The target is a thioredoxin family protein from a Gemmatimonadota bacterium, possibly a single domain of it. The site is a mostly helical surface with adjoining loops, and the binder is an antibody Fv.

Target sequence: MADIELVFFCGCPHVDSARAHLREALNAAGRQDGWTEIDLDAPGVPDRVRDCPSPTVLVDGRDVEGPASGVVGRSCRMGGAPSVHTILRALEPVR

Starting Fv: VH: QVQLVQSGGGLVQPGGSLRVSCAASGFTSRYNTTDWVRQAPGKGFEWVGRSYINTPDGTTEYAASVRGRFTISRHTSEDLLYLELNTVKTEDTAVYFCARYDYYFDESTDDFSLDVIWGQGTMVTVSS VL: DIQMTQSPSSVSASVGDRVIITCRASQGIGSDLAWYQQKPGRAPRLLIYDASTLASGVPSRFSGRGSGTEFTLTINSLQPEDFATYYCQQTNLPPYTFGGGTKVEIK

A model of the two together, with the target as the first chain:
Amino acid sequence: MADIELVFFCGCPHVDSARAHLREALNAAGRQDGWTEIDLDAPGVPDRVRDCPSPTVLVDGRDVEGPASGVVGRSCRMGGAPSVHTILRALEPVR
Amino acid sequence: QVQLVQSGGGLVQPGGSLRVSCAASGFTSRYNTTDWVRQAPGKGFEWVGRSYINTPDGTTEYAASVRGRFTISRHTSEDLLYLELNTVKTEDTAVYFCARYDYYFDESTDDFSLDVIWGQGTMVTVSS
Amino acid sequence: DIQMTQSPSSVSASVGDRVIITCRASQGIGSDLAWYQQKPGRAPRLLIYDASTLASGVPSRFSGRGSGTEFTLTINSLQPEDFATYYCQQTNLPPYTFGGGTKVEIK
């Protein structure tokens, strides 16, 4: 069962669409569980996500959009939230 | 063959209530997102609401124009989705469609594809 | 709410013509856009999702382009079965709003 995290900061305009995409992808994958939200502005942010841009979707600690984003730290992704397809692809076992 | 078959609808007076149904058959997964969308005669489309099918009530979202008046619900054992229209207005006159998002793995492309399966539509007329 | 503005409202065209339909969103929606075809008395048919991905069984003469706020549907070499009304829908945030439609009519 994959561990799913949404890394964000509240000022990013794409966070709500990330939540909408996550909900649809989890439903399509037959998942009834949710995801953990990590607010980059909250205290105690784990070091492993501190440099993620907003929004980042992690599946088993890996960015569904791939490892080298080119953007570091508190920034908002220009391309918006990962697509439902991108998330769904990450949720499925290797075929 | 996957299909959605709709039933219910008809004539209702302003302030009244009715229910339309959307029955799914042939789908391999019951965990699909389903929308209700309406089309007033001779007009374009208005999204009405969405249900995620993984709970009895579903997590649901509604357009502001129907929130508090319409309810999406489902029969858990029969893959049957309902739209209950309450406190209806003449502006609610439309053909109501259910539309189900069917994500599937396409082995020929080695990737996920989407199809959106629509019911045939059910006419609701709100008139005195 | 994200407003979807679709143009033109109608097109008069001949078989073999190229038809281009434009859809504009009131705010950035990434690639979260679908295109639908509807014939009278029928439910709509999905043509394109994620702005540019062709749905299964849709002829390759249909294509979609765009991201952000500007999107196009192109029909290369219009066929008799393509006379219909076309709608875009944003799939970014609820309410998942539609464009006003483009009716493609025989010249």

Nothing here is measured experimentally: the structures and the effects on binding are all computational predictions. Binder residues carry VH or VL, unprefixed residues are the target's, and numbering is sequential along each chain.

One helical stretch of the site runs from D16 to A28 and leads into a loop bearing G30 and Q32. Another presents V84, H85, L88 and R89, followed by E92 and R95. Each step mutates the parent, the best design so far, and is judged against it.

Step 1 is VH T59→V / VL L93→P. The threonine rests against R23, and the leucine against D16 and S17. The pair is predicted to be harmless but brings no gain, so the parent stays. Neither replacement keeps a stable hold on the target, which suggests that these contacts contribute little here.

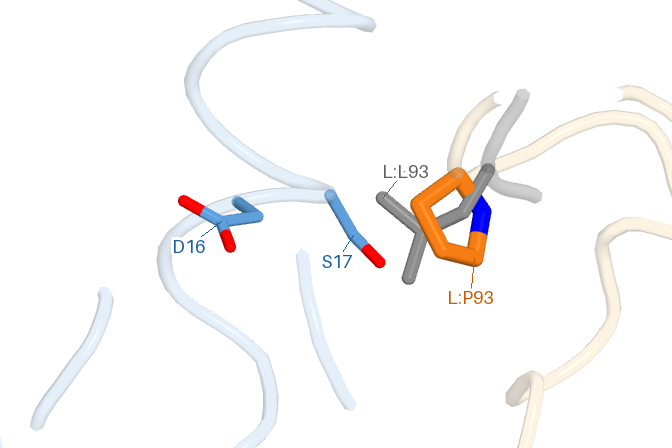
VL L93→P beside D16 and S17, with the old side chain gray, the new one orange and target residues blue. In every panel, a dashed line is a polar contact in that particular model; a bond that most other predictions lack is treated as absent in the text.

Step 2, VH I53→P / VL Y96→W, changes residues that only graze N27 and A20, respectively. The modelled interface improves, and both mutations carry forward. Their own contacts remain marginal, but VH N54 now meets N27 and G30 and hydrogen-bonds to the N27 backbone, while VH Y31 leaves G30. Proline may shape CDR-H2 to position its neighbor, though its effect cannot be separated from the tryptophan's.

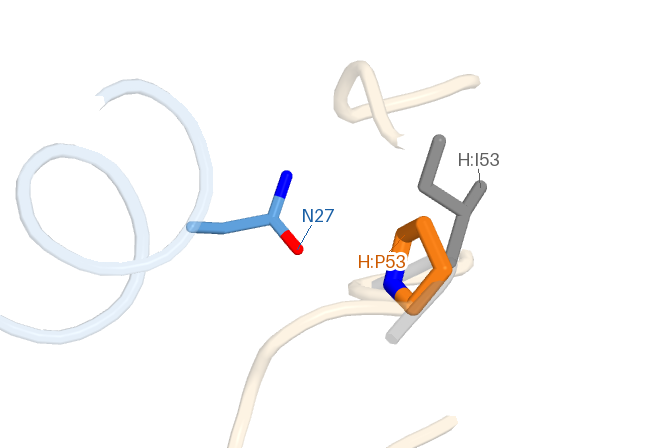
VH I53→P near N27.

Step 3 combines VH P53→Y / VH Y101→I / VH Y103→E / VL L93→A. VH P53 and VH Y101 skim N27 and E24, and VL L93 touches D16 and S17. VH Y103 hydrogen-bonds to E24 and lies against A28, V84 and L88. By the model, the variant is far less likely to bind, and it cannot be placed reliably. Glutamate plausibly suits neither the hydrophobic patch nor the acidic E24, but the other mutations may share the blame.

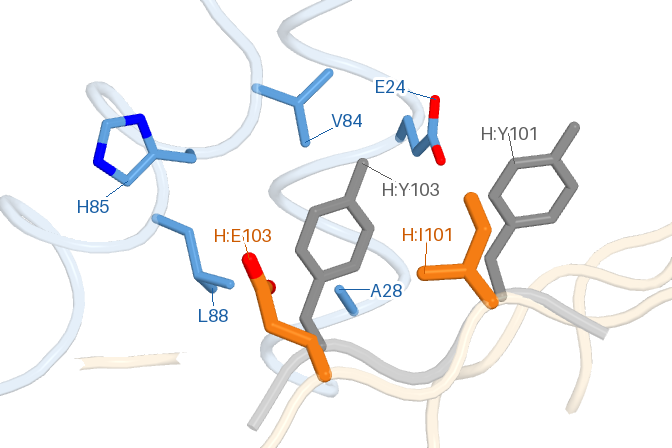
VH Y103→E / VH Y101→I laid onto the parent's pose, with E24, A28, V84, H85 and L88.

In step 4, VH P53→R / VH P56→F replaces one proline that brushes N27 and another that sits against Q32. The modelled interface is about as good as before, and the parent stands. The backbone of VH R53 bonds to N27, VH F56 finds no lasting partner, and G30 passes from VH N54 to VH Y31. Small gains and losses may cancel.

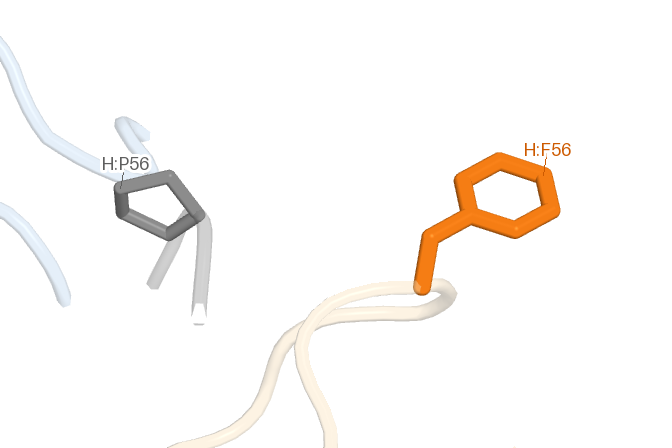
VH P56→F, with the parent laid onto the new pose and no target residue close enough to draw.

Step 5 makes VH T33→K / VH Y103→W / VH D111→S / VL P94→T. VH T33 hydrogen-bonds to N27, VH Y103 spans E24 and the hydrophobic patch, VH D111 bonds to H85 and pairs with R89, and VL P94 grazes A20. The set is predicted to be very harmful. No reliable pose emerges, so contacts cannot identify the cause; crowding by lysine and loss of the salt bridge are both candidates.

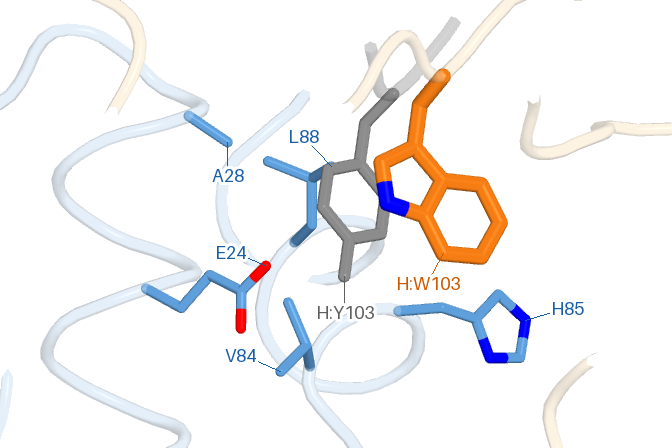
VH Y103→W laid onto the parent's pose, among E24, A28, V84, H85 and L88.

Step 6 is VH T33→L / VH D102→N. The threonine hydrogen-bonds to N27, while the aspartate has no consistent target partner. This variant is superior by the score and becomes the parent. VH L33 lies against E24, VH N102 stays uninvolved, and VH D111 loses its bond to H85. Leucine may fit well along the carbon stem of E24, or removing a negative charge near this acidic residue may help.

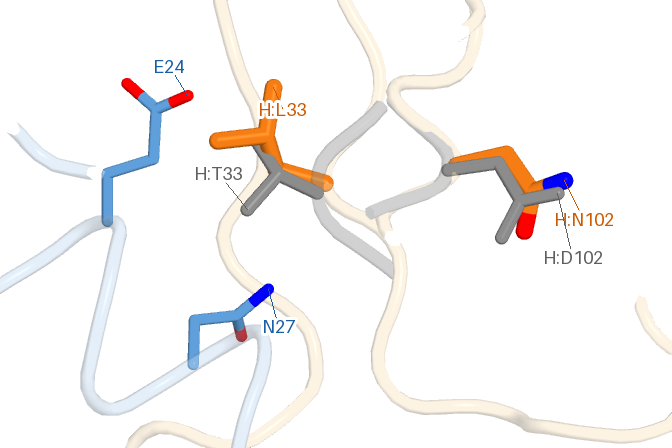
VH T33→L / VH D102→N with E24 and N27.

Step 7, VH F105→M / VL D32→F, alters a faint contact with R95 and a hydrogen bond to H21. Binding is about equally likely by the model, and neither mutation is kept. VH M105 brushes E92, VL F32 meets H21 and S83, and the VL N92 backbone bonds to H21, while VH Y31 loses a backbone bond to N27. H21 seems to accept either a polar or an aromatic neighbor.

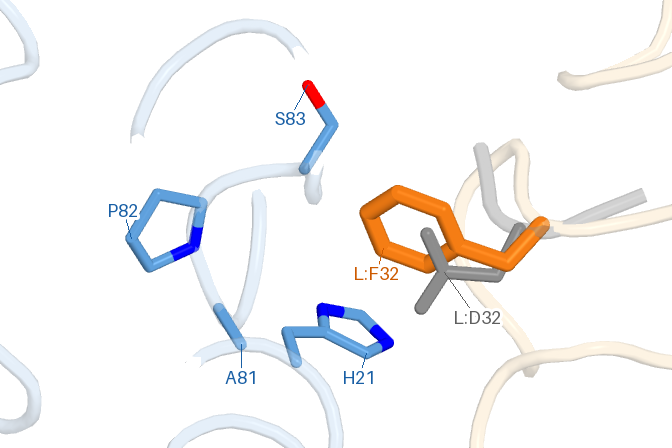
VL D32→F beside H21, A81, P82 and S83.

Step 8 tries VH Y31→R / VH L33→F. The tyrosine touches G30 and bonds to N27 through its backbone; the leucine leans on E24. By the score the result is level with the parent, which remains. VH R31 keeps the tyrosine's contacts, adds A28 and A29, and forms a salt bridge with E92. VH F33 adds N27 and VH E107 pairs with R95, though VH Y103 loses its packing against E24. The richer contacts do not explain the flat result.

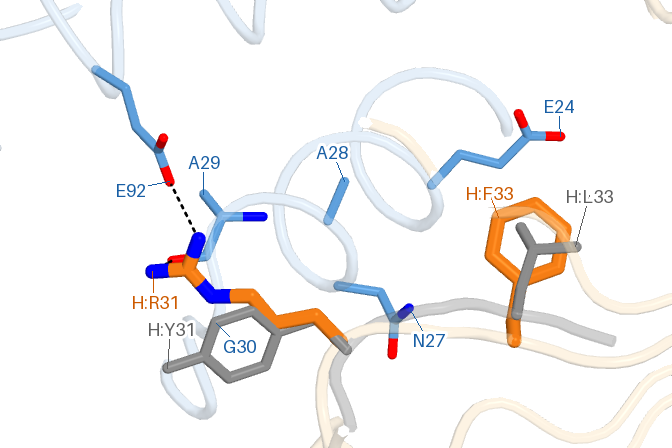
VH Y31→R / VH L33→F with E24, N27, A28, A29, G30 and E92.

Step 9 is VH Y31→R / VH Y101→T, replacing the tyrosine at N27 and G30 and the one skimming E24. The pair is predicted to be helpful and is adopted. Both new residues touch the target only lightly, but VH D111 settles against H85 and regains its hydrogen bond. Since the same arginine brings no net gain in step 8, the smaller VH T101 may be letting CDR-H3 seat better, although neither mutation is tested alone.

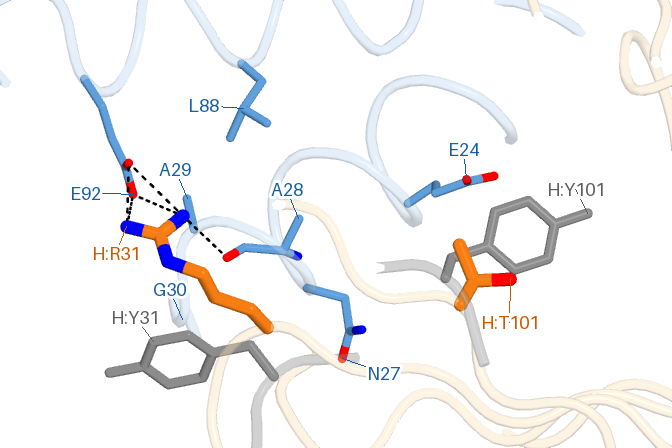
VH Y31→R / VH Y101→T with E24, N27 to G30, L88 and E92.

Step 10 introduces VH Y52→W / VH F105→Y. The tyrosine lies across R23, E24 and N27, and the phenylalanine against R95. The modelled interface deteriorates sharply. Both new rings keep the same partners; elsewhere VH D111 loses packing against H85, while the VH F112 backbone gains a bond to it. These contacts hardly explain so large a loss, though tryptophan may fit the helix surface poorly.

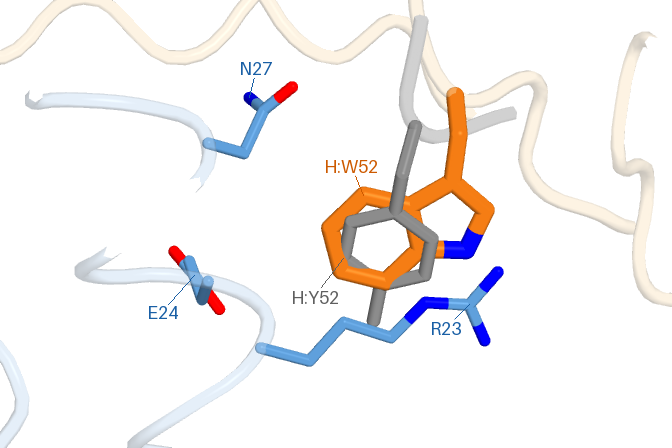
VH Y52→W against R23, E24 and N27.

Step 11 groups VH Y52→H / VH T55→V / VH T59→S / VH D111→E. The tyrosine covers R23, E24 and N27, both threonines graze the region around R23, and the aspartate holds H85 and R89. The variant is far inferior by the score. VH H52 reaches only R23, the threonine replacements disengage, and VH E111 keeps the R89 salt bridge without H85. Thinner contact on both helices is the likely cost.

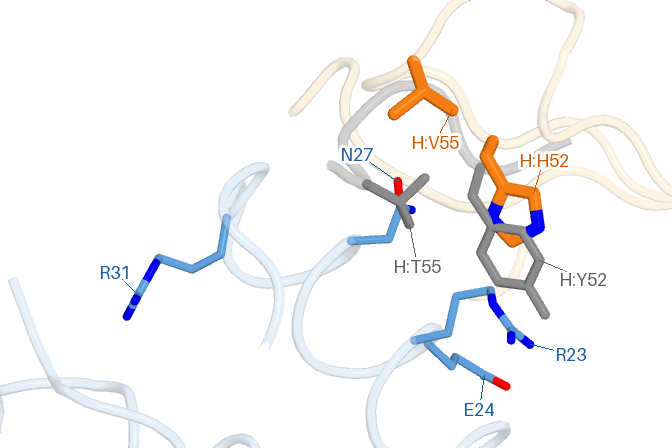
VH Y52→H / VH T55→V with the target's R23, E24, N27 and R31.

In step 12, VH P56→S / VH F105→Y changes the residues resting on Q32 and R95. The model finds this design less likely to bind. VH S56 lets go of Q32, VH Y105 moves to V94, and VH Y52 loses E24. Either mutation could be responsible. Step 10 shares VH F105→Y and falls further, which hints that VH W52 carries a cost of its own.

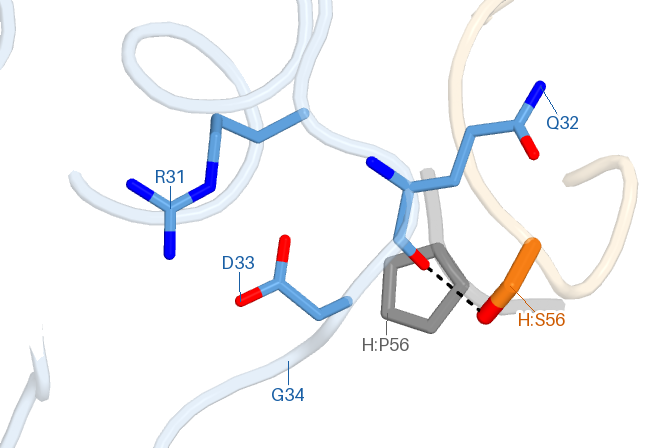
VH P56→S beside the target's R31, Q32, D33 and G34.

Step 13 makes VH T101→G / VH F105→H, where threonine brushes E24 and phenylalanine contacts R95. These mutations are predicted to be harmful. VH H105 shifts to V94, VH G101 falls out of contact, and both VH Y52 and VH Y103 lose packing against E24, although the VH F112 backbone bonds to H85. Glycine may leave CDR-H3 too flexible, but the histidine could also contribute.

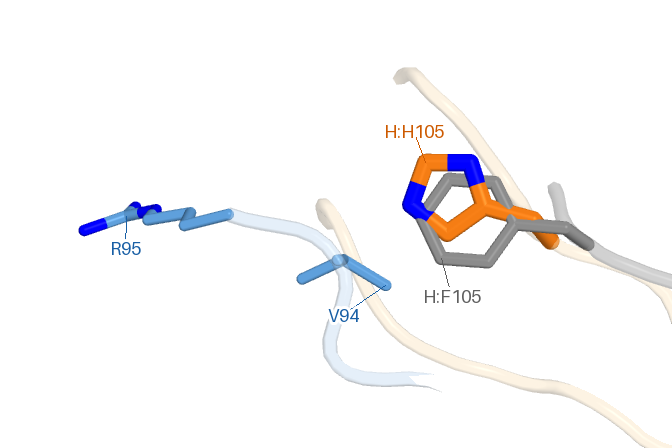
VH F105→H near V94 and R95.

Step 14 combines VH R30→L / VH Y103→W / VH F112→I / VL L93→T. VH R30 has no regular target partner, and VH Y103 bonds to E24 while covering A28, V84 and L88. VH F112 lies on L88, R89 and E92, and VL L93 on D16. The model rates the variant more likely to bind, and all four mutations carry forward.

VH W103 keeps the E24 bond and the hydrophobic patch and adds H85. VH I112 retains the phenylalanine's partners and also engages H85, by packing and a backbone bond. VL T93 touches D16 and S17, while VH L30 stays clear. New backbone bonds join VH N54 to Q32 and VL T91 to H21. A closer fit around H85 is a plausible reason. The loss in step 5 therefore probably reflects the tryptophan's companions or that earlier parent.

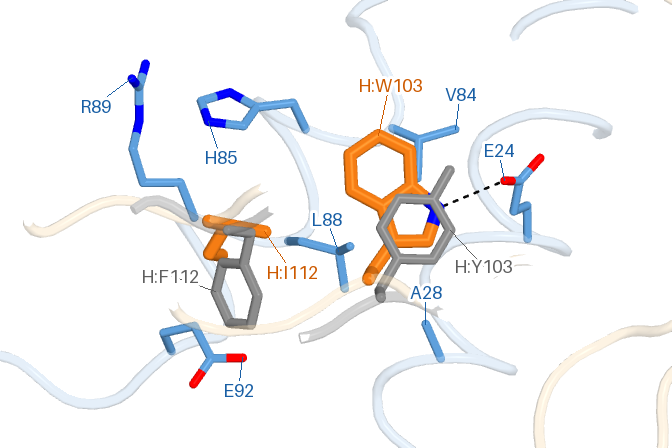
VH Y103→W / VH F112→I with E24, A28, V84, H85, L88, R89 and E92.

Step 15 is VH Y52→H / VH P53→R. The tyrosine now contacts R23 and N27, and the proline just reaches N27. The result is inferior by the score. Histidine again keeps only R23, and arginine remains marginal. VH L33 picks up N27, but VH N54 loses hydrogen bonds to N27 and Q32, and VH P56 leaves Q32. Because VH P53→R is tolerated in step 4, histidine is the likelier cause.

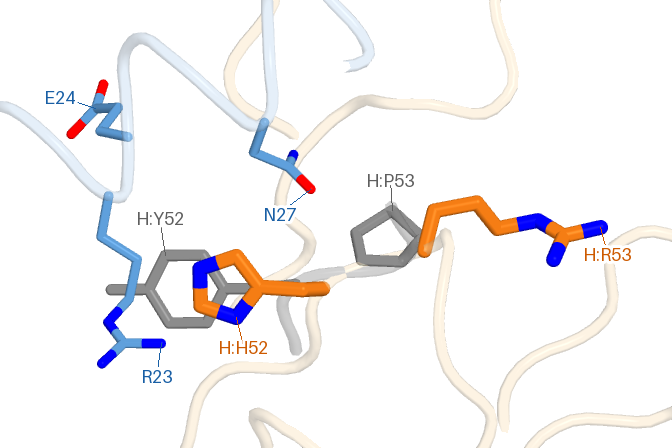
VH Y52→H / VH P53→R with R23, E24 and N27.

Step 16 tries VH N54→W / VH I112→H. The asparagine touches G30, bonds to N27 and Q32 through its backbone, and bonds to the N27 backbone through its side chain. The isoleucine contacts H85, L88, R89 and E92. Here the modelled interface deteriorates, despite added contacts from VH R31. Both positions keep their backbone bonds, but VH W54 lacks the side-chain bond and VH H112 no longer nestles against H85. Either loss could matter.

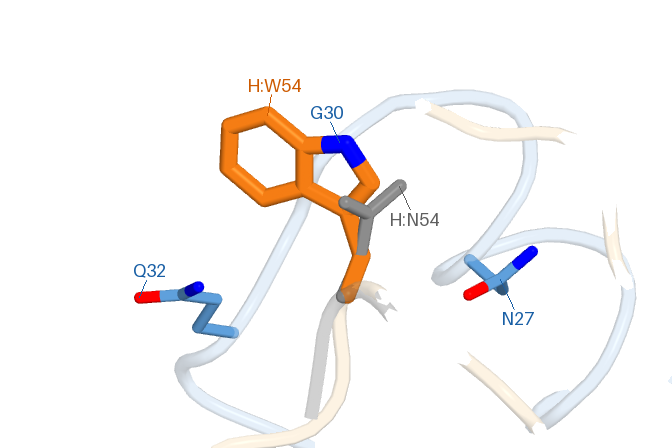
VH N54→W beside N27, G30 and Q32.

Step 17 applies VH Y52→E / VH N54→I / VH D111→E / VL D50→S. VH Y52 covers R23 and N27, VH N54 bonds to N27 and Q32, VH D111 bonds to H85, and VL D50 skims S83 and H85. The combination is predicted to be strongly harmful. The pose shifts, VH E52 and VL S50 disengage, VH I54 lacks the side-chain bond, and VH E111 trades H85 for R89. VL T91 also loses H21. Placing an acid near E24 may help displace the binder.

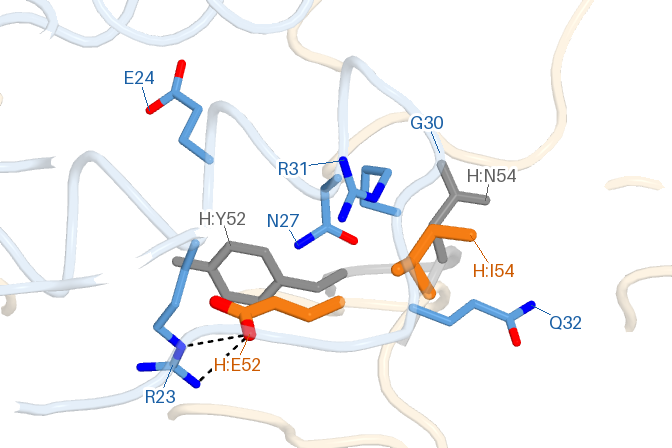
VH N54→I / VH Y52→E with the target's R23, E24, N27, G30, R31 and Q32.

Step 18 is VH N54→G / VH W103→Y / VH I112→F / VL T93→L. It removes the amide bonded to N27 and reverts the two residues lying against H85 and the one at D16 and S17. By the model, binding becomes much less likely. VH G54 keeps only a backbone bond to N27, neither restored aromatic holds H85, and VL L93 keeps the threonine's partners. Weakening the loop contacts and the H85 contacts together probably accounts for the drop.

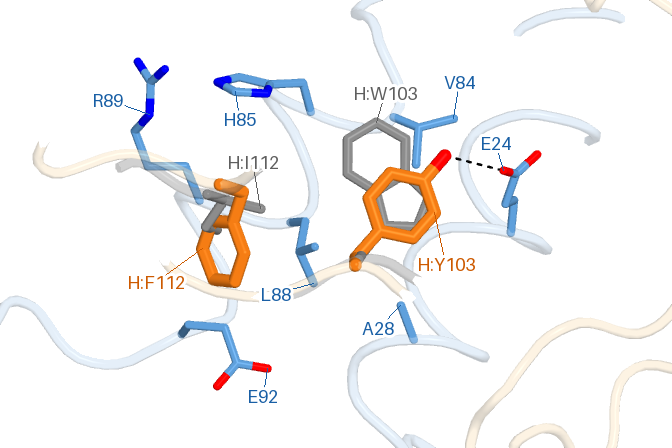
VH W103→Y / VH I112→F with E24, A28, V84, H85, L88, R89 and E92.

The best design is the one from step 14, far superior to the start by the score and with a confidently predicted interface. It carries VH R30→L / Y31→R / T33→L / I53→P / Y101→T / D102→N / Y103→W / F112→I and VL L93→T / Y96→W.

Final Fv: VH: QVQLVQSGGGLVQPGGSLRVSCAASGFTSLRNLTDWVRQAPGKGFEWVGRSYPNTPDGTTEYAASVRGRFTISRHTSEDLLYLELNTVKTEDTAVYFCARTNWYFDESTDDISLDVIWGQGTMVTVSS VL: DIQMTQSPSSVSASVGDRVIITCRASQGIGSDLAWYQQKPGRAPRLLIYDASTLASGVPSRFSGRGSGTEFTLTINSLQPEDFATYYCQQTNTPPWTFGGGTKVEIK

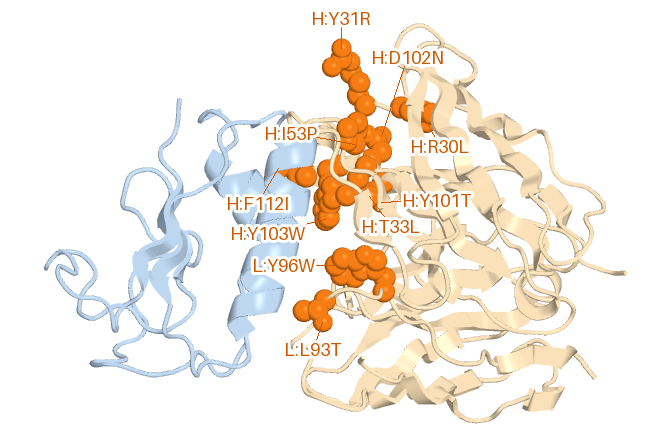
The whole final complex, with the target pale blue, the binder pale orange and side chains that differ from the start as orange spheres.

The predictions favor a binder that bridges both helices with CDR-H3. VH 103 suits an aromatic that can donate a hydrogen bond to E24 while covering A28, V84 and L88. Tryptophan there, with a branched hydrophobic residue at VH 112 and a short acid at VH 111, also surrounds H85. VH F105 extends the contact to R95, and a small threonine suits VH 101.

Along the first helix, the favored arrangement is tyrosine at VH 52, leucine at VH 33 and complementary charges, with VH R50 pairing with E24 and VH E61 with R23. Asparagine at VH 54, near prolines at VH 53 and VH 56, ties CDR-H2 to the helix end and the loop beyond. The light chain supplies an apparently more tolerant rim: VL D32 and the VL T91 backbone at H21, VL T93 at D16 and S17, and VL W96 at A20.

The predictions disfavor every variant that replaces VH Y52, VH N54 or VH D111, even conservatively, although none of these changes is tested alone. They also argue against new acids near E24 and against giving up contact with H85. Extra salt bridges at the edge, to E92 or R95, come with no net predicted gain, so the fit across the two helices deserves priority.